The target is a toxin-antitoxin system HicB family antitoxin from Enterobacterales.

Target sequence: MAKKPLKLSPVTPRPLEVTTTDHQTGETKPIQIRINPLLHREIKIAATEQGKTITAFLLECYQFWSRMNK

Starting antibody Fv, with heavy (HC) and light (LC) chains each numbered sequentially: VH: QVQLVQSGAEVKKPGSSVKVSCKASGYISSADPINWVRQAPGQGLEWIGQILPLFDIINYNAKFQGRVTITVDKSTTTAYMELSSLRSEDTAVYFCAGAIIIIGAAVMDYWGQGTTVTVSS VL: DIQMTQSPSSLSASVGDRVTITCKASQDIDKYLAWYQQKPGKAPKFLIYYADNLGWGVPDRFSGSGSGTDFTLTISSLQPEDFATYFCQQIYSGPLTFGQGTKLEIK

The predicted pose of the binder on its target:
């Protein structure tokens, strides 16, 4: 199948894996938020479009925010 | 197929404001930051700011803070950049660009055609 | 703010030449660097992200390398359509900043 990009392909040739290993403990803790249903759907759609879990997507958004806000 | 189509050229007097629009012709993800970049005649590229529509996160270059407002209207898939208190050195081509986030950083992937803004007496 | 300095400011080369353009960051930006091509009267075109990853549809004669502060864009065999101005951009932190550009003229 021809793979001429039609608009965007955010996926790099190198797989983007979110590594959440805590060097110090290996422990994970949950973060839970309640948001309006439209935003919940938008987040789920965006993560799915990028082939990511919601966790991986949100962590990448946090990394983006952190870079822009030091 | 996404195209960003910008509003037409503007001629402005010093002290006035300009508002440039940037409309998507198809689907774009609300997770794609929309950036504004300008280029003065014969000069390089200068980043003005960006908006991440999903979370309404807006970042400005401090050089423009206080004079620039970036917005998006999700219902019309149109981003706007308004620059006030115009000076002759604001004469430039103004581009919008949609970014994709790769490895936690934004790369400007698809660009509008540019809008020429001329500020003269 | 992270300043990006390109060299040379301009160069002339012949079709088939190997061309190298450098970009230096004022601080360590890891590999958070992108390259863009801009032809006269046009918007920039994305070429390379994360220092050395080729954008989709970009010819493989383009390559990038480097990390930290020193970065290189190479065109292995210059083609007539490669006449353009090339910009590096740090994507490490805000405000996002570009190099001043390198104008490539084909002789």
């Amino acid at each position: 199948m021809a793979k001429k990009p039609l608009k965007l392909s955010p996926v790099t040739p190198r797989p983007l894996e979110v590594t959440t290993t805590d060097h110090q403990t290996g422990e994970t803790k949950p973060i839970q938020i309640r948001i309006n249903p439209l935003l919940h759907r938008e987040i789920k759609i965006a993560a799915t479009e990028q082939g990511k879990t919601i966790t991986a997507f949100l962590l990448e958004c946090y990394q983006f925010w952190s870079r822009m806000n030091k | 197929q996404v195209q960003l189509v910008q509003s037409g050229a503007e001629v402005k007097k010093p002290g006035s404001s300009v508002k440039v629009s940037c409309k998507a012709s198809g689907y774009i993800s609300s997770a794609d930051p929309i950036n504004w970049v300008r280029q003065a005649p014969g000069q390089g590229l200068e980043w003005i700011g960006q908006i991440l529509p999903l979370f309404d996160i807006i970042n400005y270059n401090a050089k423009f803070q206080g004079r620039v407002t970036i917005t998006v209207d999700k219902s019309t898939t149109t981003a706007y950049m308004e620059l006030s208190s115009l000076r002759s050195e604001d004469t430039a081509v103004y581009f919008c660009a949609g970014a994709i986030i790769i490895i936690g950083a934004a790369v400007m992937d698809y660009w509008g055609q540019g809008t020429t803004v001329t500020v003269s007496s | 703010d992270i300043q990006m300095t390109q060299s040379p400011s301009s160069l002339s080369a012949s079709v088939g030449d190997r061309v190298t353009i450098t970009c230096k960051a004022s601080q360590d930006i890891d590999k958070y660097l992108a390259w863009y091509q801009q032809k006269p009267g046009k918007a920039p075109k994305f070429l390379i992200y994360y220092a050395d990853n080729l954008g989709w549809g970009v010819p493989d004669r383009f390559s990038g390398s480097g990390s930290g502060t020193d970065f290189t864009l190479t065109i292995s065999s210059l083609q007539p359509e490669d006449f353009a101005t090339y910009f590096c951009q740090q994507i490490y932190s805000g405000p996002l900043t570009f190099g001043q550009g390198t104008k490539l003229e084909i002789k």

All structures and binding effects described here are computed predictions, not experimental measurements.

## Variant 1: LC 32

LC Y32→R is expected to be a much weaker binder than the template, the best design so far. The tyrosine in CDR-L1 lies against target R67 and hydrogen-bonds to it, whereas the variant has no reliable binding geometry. Placing one positive charge beside another is a plausible cause.

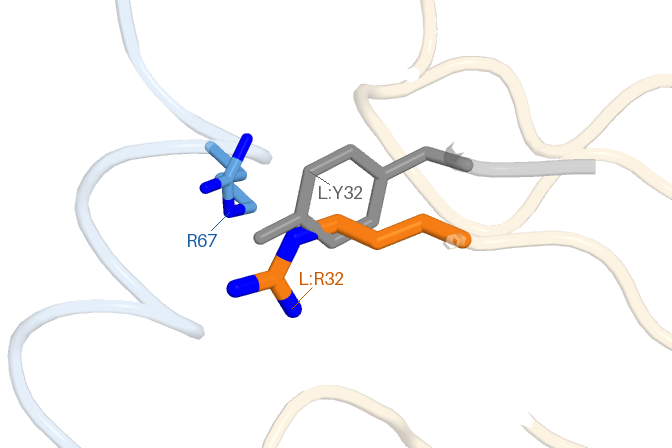
LC Y32→R beside target R67, with the old side chain gray, the new one orange and target residues blue. Here and below, any dashes link polar atoms that lie close in one sampled model; a bond that most other predictions lack is treated as absent in the text.

## Variant 2: LC 52

LC D52→I leaves predicted binding about the same. The antibody shifts on the target, but neither residue makes a lasting contact from this CDR-L2 position. The template is retained.

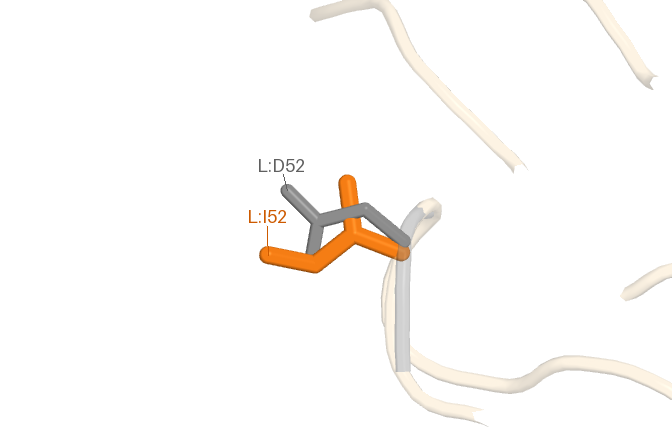
LC D52→I, with the old binder overlaid on the new pose and no target residue close enough to draw.

## Variant 3: HC 104

HC G104→L is far less likely to bind, by the model. The backbone of this CDR-H3 glycine hydrogen-bonds to target E60; with leucine, no convincing complex forms. Glycine may allow a close approach or a backbone conformation that a side chain hinders.

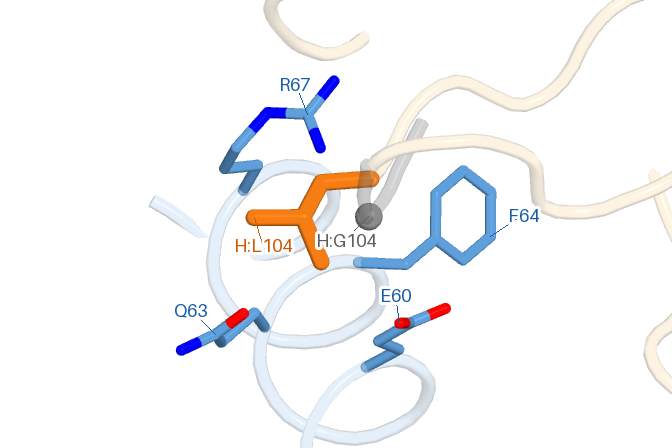
HC G104→L near target E60, Q63, F64 and R67.

## Variant 4: HC 104

HC G104→F is expected to be a much weaker binder. The glycine's hydrogen bond to target E60 again gives way to an uncertain placement, suggesting that an aromatic ring suits this site no better than a branched chain.

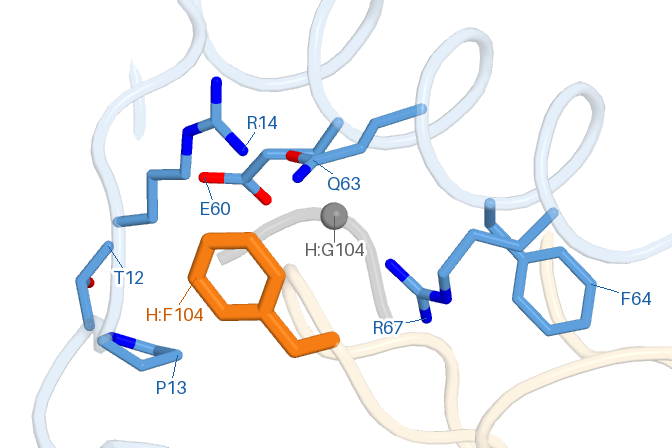
HC G104→F with target R14, E60, Q63, F64 and R67.

## Variant 5: HC 52

HC L52→F is expected to be a stronger binder and becomes the template. Leucine in CDR-H2 rests against target F64. Phenylalanine keeps that contact and also reaches target C61 as the pose adjusts. The larger ring probably covers this hydrophobic helix surface more fully.

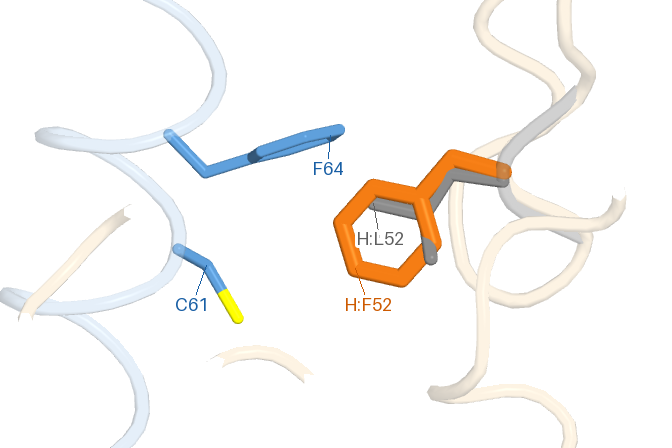
HC L52→F beside target C61 and F64.

## Variant 6: HC 103 and LC 32

HC I103→F + LC Y32→L is about as likely to bind as the template, by the model. In a shifted pose, HC F103 keeps the backbone hydrogen bond to target E60, adds one to R67, and meets target P13 and R14. LC Y49 also reaches target L8. However, LC L32 only grazes target R67, losing the tyrosine's hydrogen bond. Gains and losses may cancel, and neither replacement is kept.

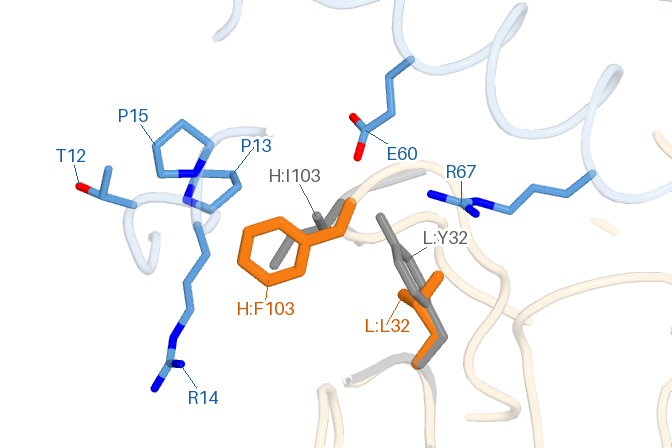
HC I103→F + LC Y32→L near target P13, R14, E60 and R67, with the old binder overlaid on the new pose.

## Variant 7: HC 105

HC A105→L is expected to be a weaker binder. The CDR-H3 alanine lightly brushes target F64 and R67, while leucine finds no consistent partner. The pose moves, and neighboring HC G104 loses the backbone hydrogen bonds it makes to those residues in the template. Added bulk seems to unseat the loop.

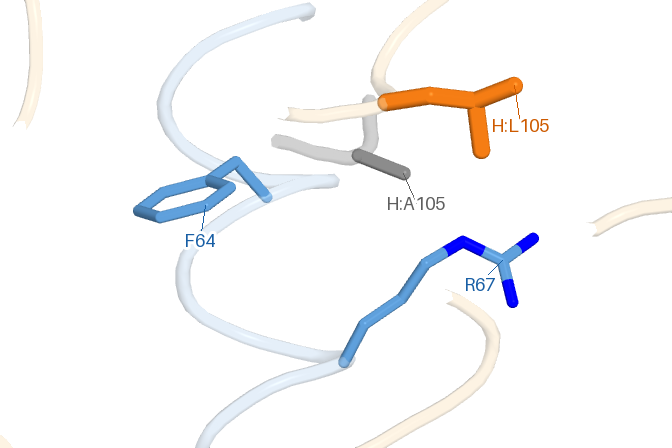
HC A105→L near target F64 and R67.

## Variant 8: LC 94

By the model, LC G94→P is less likely to bind. This CDR-L3 glycine hydrogen-bonds to the backbone of target R67, and proline, which has no amide hydrogen, loses that bond. Its new contact with target M68 and a salt bridge between HC K74 and target E42 apparently do not compensate.

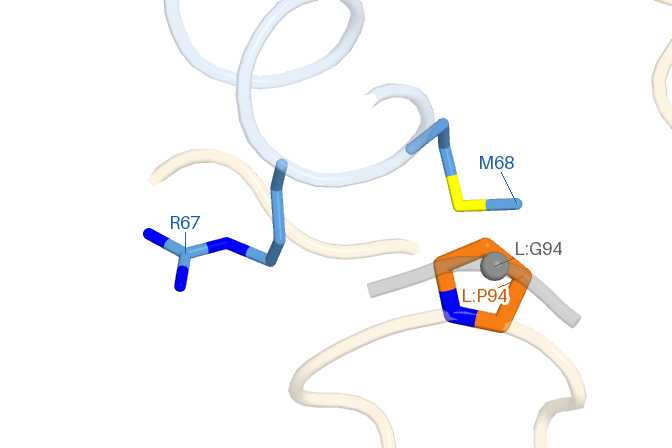
LC G94→P beside target R67 and M68.

## Variant 9: HC 109

HC D109→E makes little difference to predicted binding. The CDR-H3 aspartate has no regular partner, whereas the longer glutamate hydrogen-bonds to target T12 in a shifted pose, and HC I103 meets target P15. The contacts do not explain the lack of improvement, and the template stands.

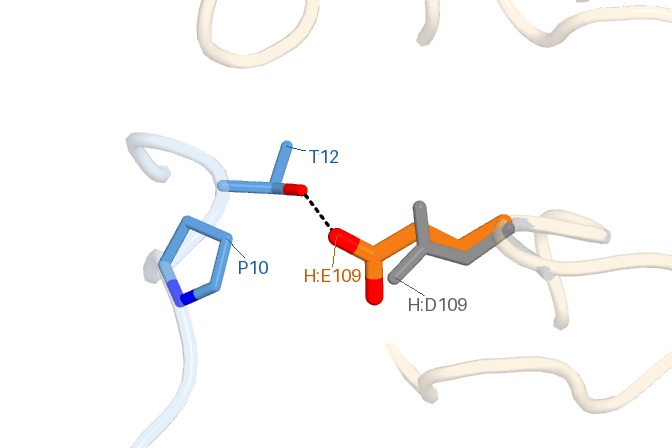
HC D109→E near target P10 and T12, with the old binder overlaid on the new pose.

## Variant 10: LC 92

LC Y92→F is expected to bind about as well as the template and is not adopted. The CDR-L3 tyrosine only skims target R67 and K70; phenylalanine makes a backbone hydrogen bond to R67. The hydroxyl appears dispensable.

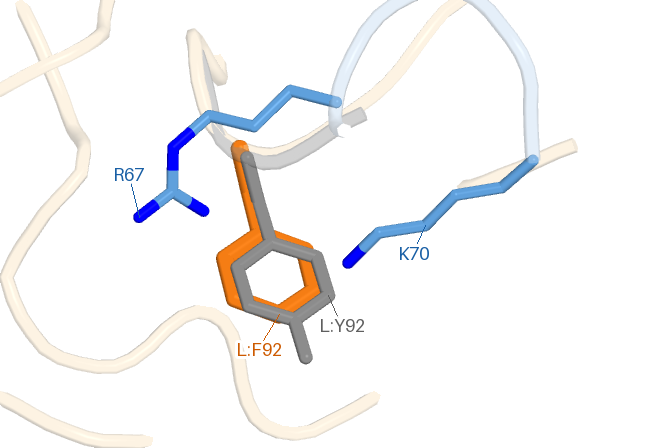
LC Y92→F beside target R67 and K70.

## Variant 11: HC 103

With HC I103→V, the modelled likelihood of binding is essentially unchanged. Both residues hydrogen-bond to target E60 through the backbone, which probably explains why a shorter side chain is tolerated. Isoleucine stays.

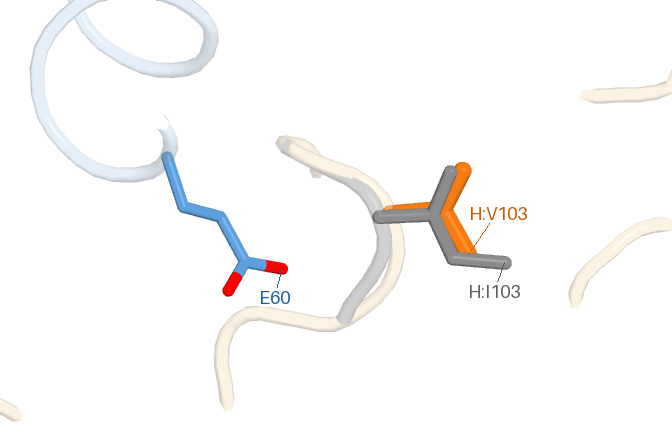
HC I103→V beside target E60.

## Variant 12: HC 52 and HC 110

HC F52→I + HC Y110→K is far less likely to bind, by the model, and yields no dependable pose. It removes the ring that covers target C61 and F64, along with a CDR-H3 tyrosine that has no lasting target contact but might support the loop. Either replacement could be responsible.

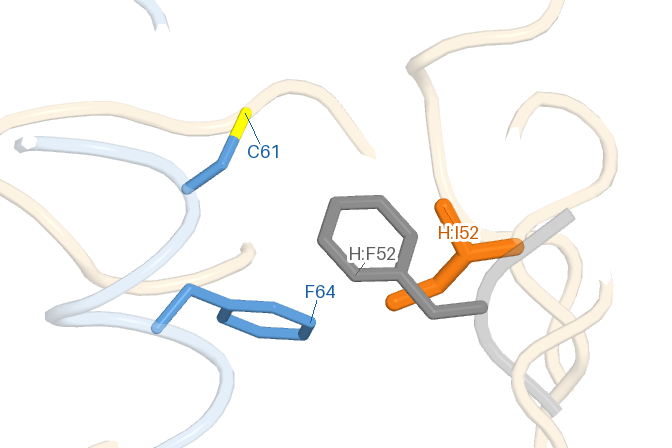
HC F52→I beside target C61 and F64.

## Variant 13: HC 54 and HC 104

HC L54→K + HC G104→L is expected to be a much weaker binder, with no well-defined complex. In the template, HC L54 of CDR-H2 nestles among target L39, E42, I43 and F57, a largely hydrophobic site that may disfavor a charge. HC G104 hydrogen-bonds to target E60, F64 and R67. Since G104→L alone was already very damaging, the lysine's effect remains unknown.

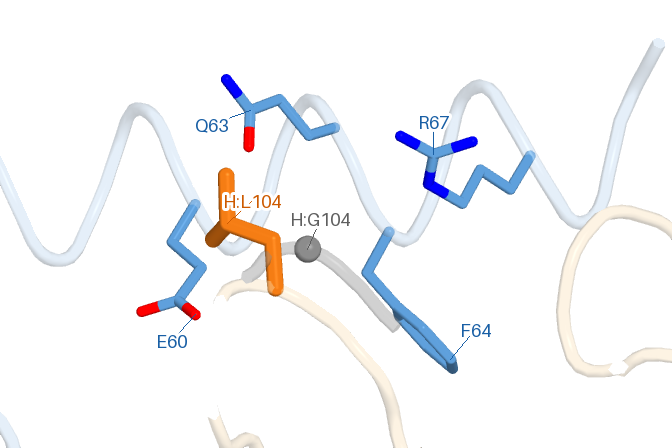
HC G104→L near target E60, Q63, F64 and R67, with the variant overlaid on the earlier design's pose.

## Variant 14: HC 27 and HC 30

The model makes HC Y27→V + HC S30→Y much less likely to bind. In CDR-H1, valine loses the tyrosine's packing and hydrogen bond with target E49. The new HC Y30 lies against target E42, which serine hardly reached, but HC G104 loses its bond to target E60. Losing the E49 contact may matter, although the two replacements cannot be separated.

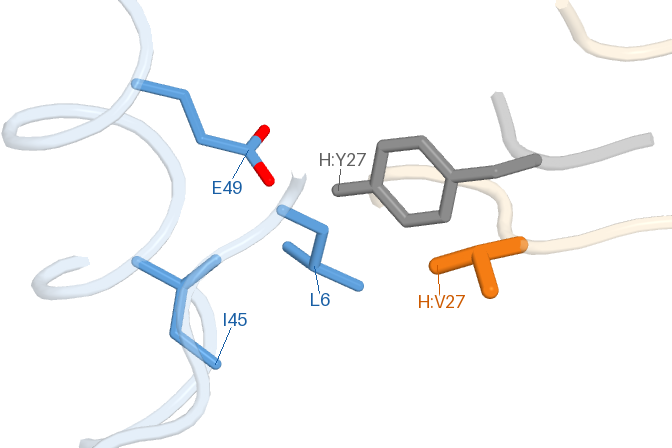
HC Y27→V near target L6, I45 and E49.

## Variant 15: HC 104

HC G104→N is expected to be a far weaker binder. Asparagine contacts target E60 and Q63 but lacks the glycine's backbone hydrogen bonds to E60, F64 and R67. Elsewhere, HC Q50 parts from target M68 and HC F55 from target I43. Even a modest polar side chain seems to disturb the fit.

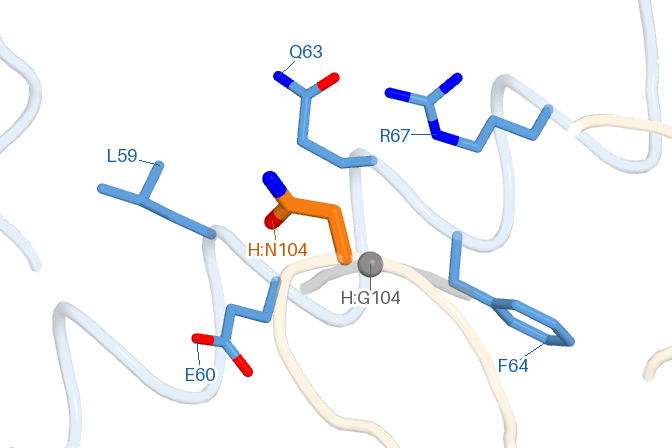
HC G104→N among target E60, Q63, F64 and R67.

## Variant 16: HC 59

HC N59→W is more likely to bind, by the model, and becomes the template. The CDR-H2 asparagine contacts only target M68. Tryptophan spans target F64, W65 and M68 and hydrogen-bonds to N69, while HC K74 regains its salt bridge with target E42. HC Q50 loses contact with target M68, and HC G104 and LC G94 lose backbone bonds to target F64 and R67, respectively. The indole's broad hydrophobic coverage probably outweighs these losses.

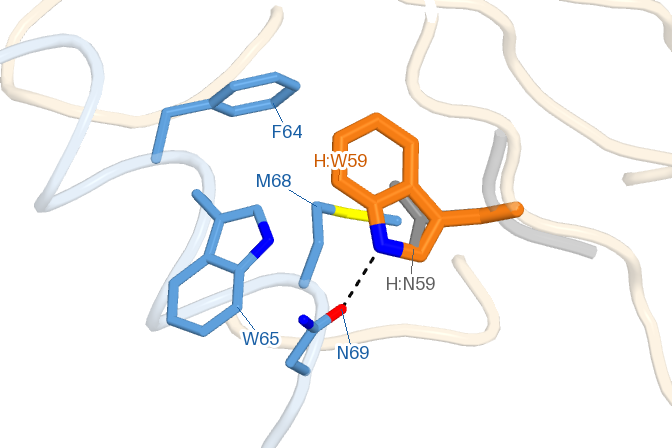
HC N59→W against target F64, W65, M68 and N69.

## Variant 17: HC 54 and LC 92

HC L54→I + LC Y92→D is expected to be a stronger binder, and both replacements enter the template. HC I54 retains the leucine's contacts with target E42, I43 and F57. LC D92 exchanges the tyrosine's packing against target K70 for salt bridges with R67 and K70. Charge pairing is a plausible contributor, but neither replacement is tested alone.

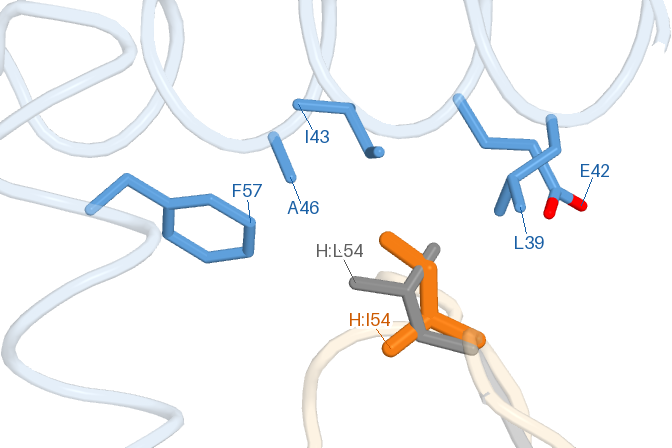
HC L54→I among target L39, E42, I43, A46 and F57.

## Variant 18: HC 57 and HC 104

HC I57→L + HC G104→F is expected to be a weaker binder and is set aside. In CDR-H2, leucine rests on target W65 as isoleucine did. HC F104 trades backbone hydrogen bonds to target E60 and R67 for packing against E60 and Q63. HC I103 also loses its bond to target E60, and HC Q50 its contact with target F64. Earlier variants point to the glycine replacement as the likelier cause, though this pair does not isolate it.

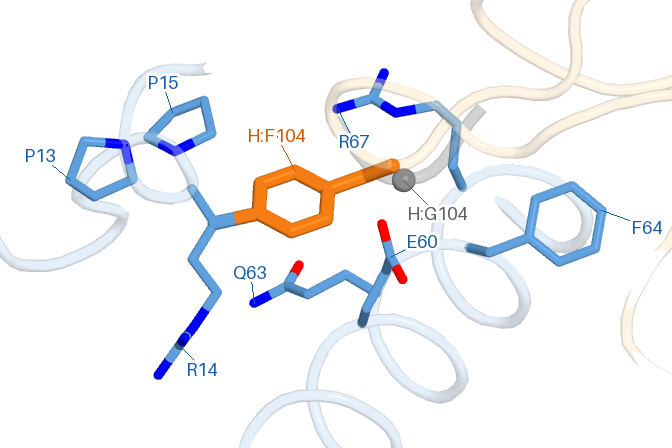
HC G104→F with target R14, E60, Q63, F64 and R67.

## The resulting design

Variant 17 is the best overall. It carries HC L52→F + HC L54→I + HC N59→W + LC Y92→D, has a confidently modelled interface, and is expected to be a much stronger binder than the starting antibody.

Final sequence: VH: QVQLVQSGAEVKKPGSSVKVSCKASGYISSADPINWVRQAPGQGLEWIGQIFPIFDIIWYNAKFQGRVTITVDKSTTTAYMELSSLRSEDTAVYFCAGAIIIIGAAVMDYWGQGTTVTVSS VL: DIQMTQSPSSLSASVGDRVTITCKASQDIDKYLAWYQQKPGKAPKFLIYYADNLGWGVPDRFSGSGSGTDFTLTISSLQPEDFATYFCQQIDSGPLTFGQGTKLEIK

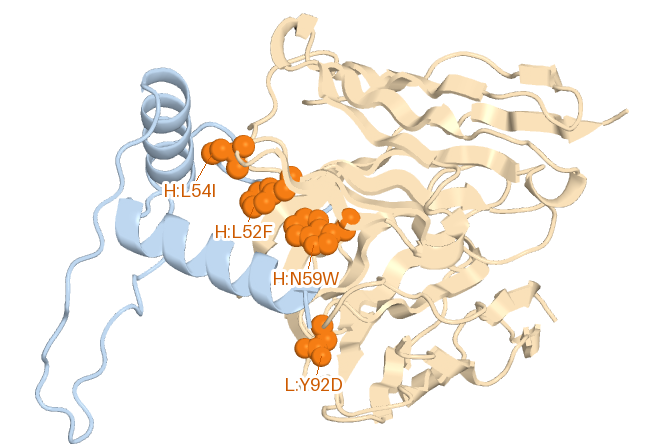
The whole final complex, with the target pale blue, the binder pale orange and side chains that differ from the start as orange spheres.

## What this target wants

The predictions favor broad aromatic coverage of the target helix bearing C61, F64, W65 and M68. HC F52 and HC W59 provide it, and each improves predicted binding as a single replacement. Hydrophobic residues at HC 54, 55 and 57 extend the interface over target L39, I43, F57 and W65.

Around this core, the favored design pairs polar groups: HC Y27 with target E49, HC K74 with target E42, and LC Y32 with target R67. An acidic LC 92 complements target R67 and K70, although its benefit is seen only together with HC I54.

The predictions also favor a compact CDR-H3 tip whose backbone can reach target E60 and R67, with glycine at HC 104 and alanine at HC 105; the side chain at HC 103 is more forgiving. They argue against added bulk at HC 104 or 105, proline at LC 94, and arginine at LC 32, where it would face target R67.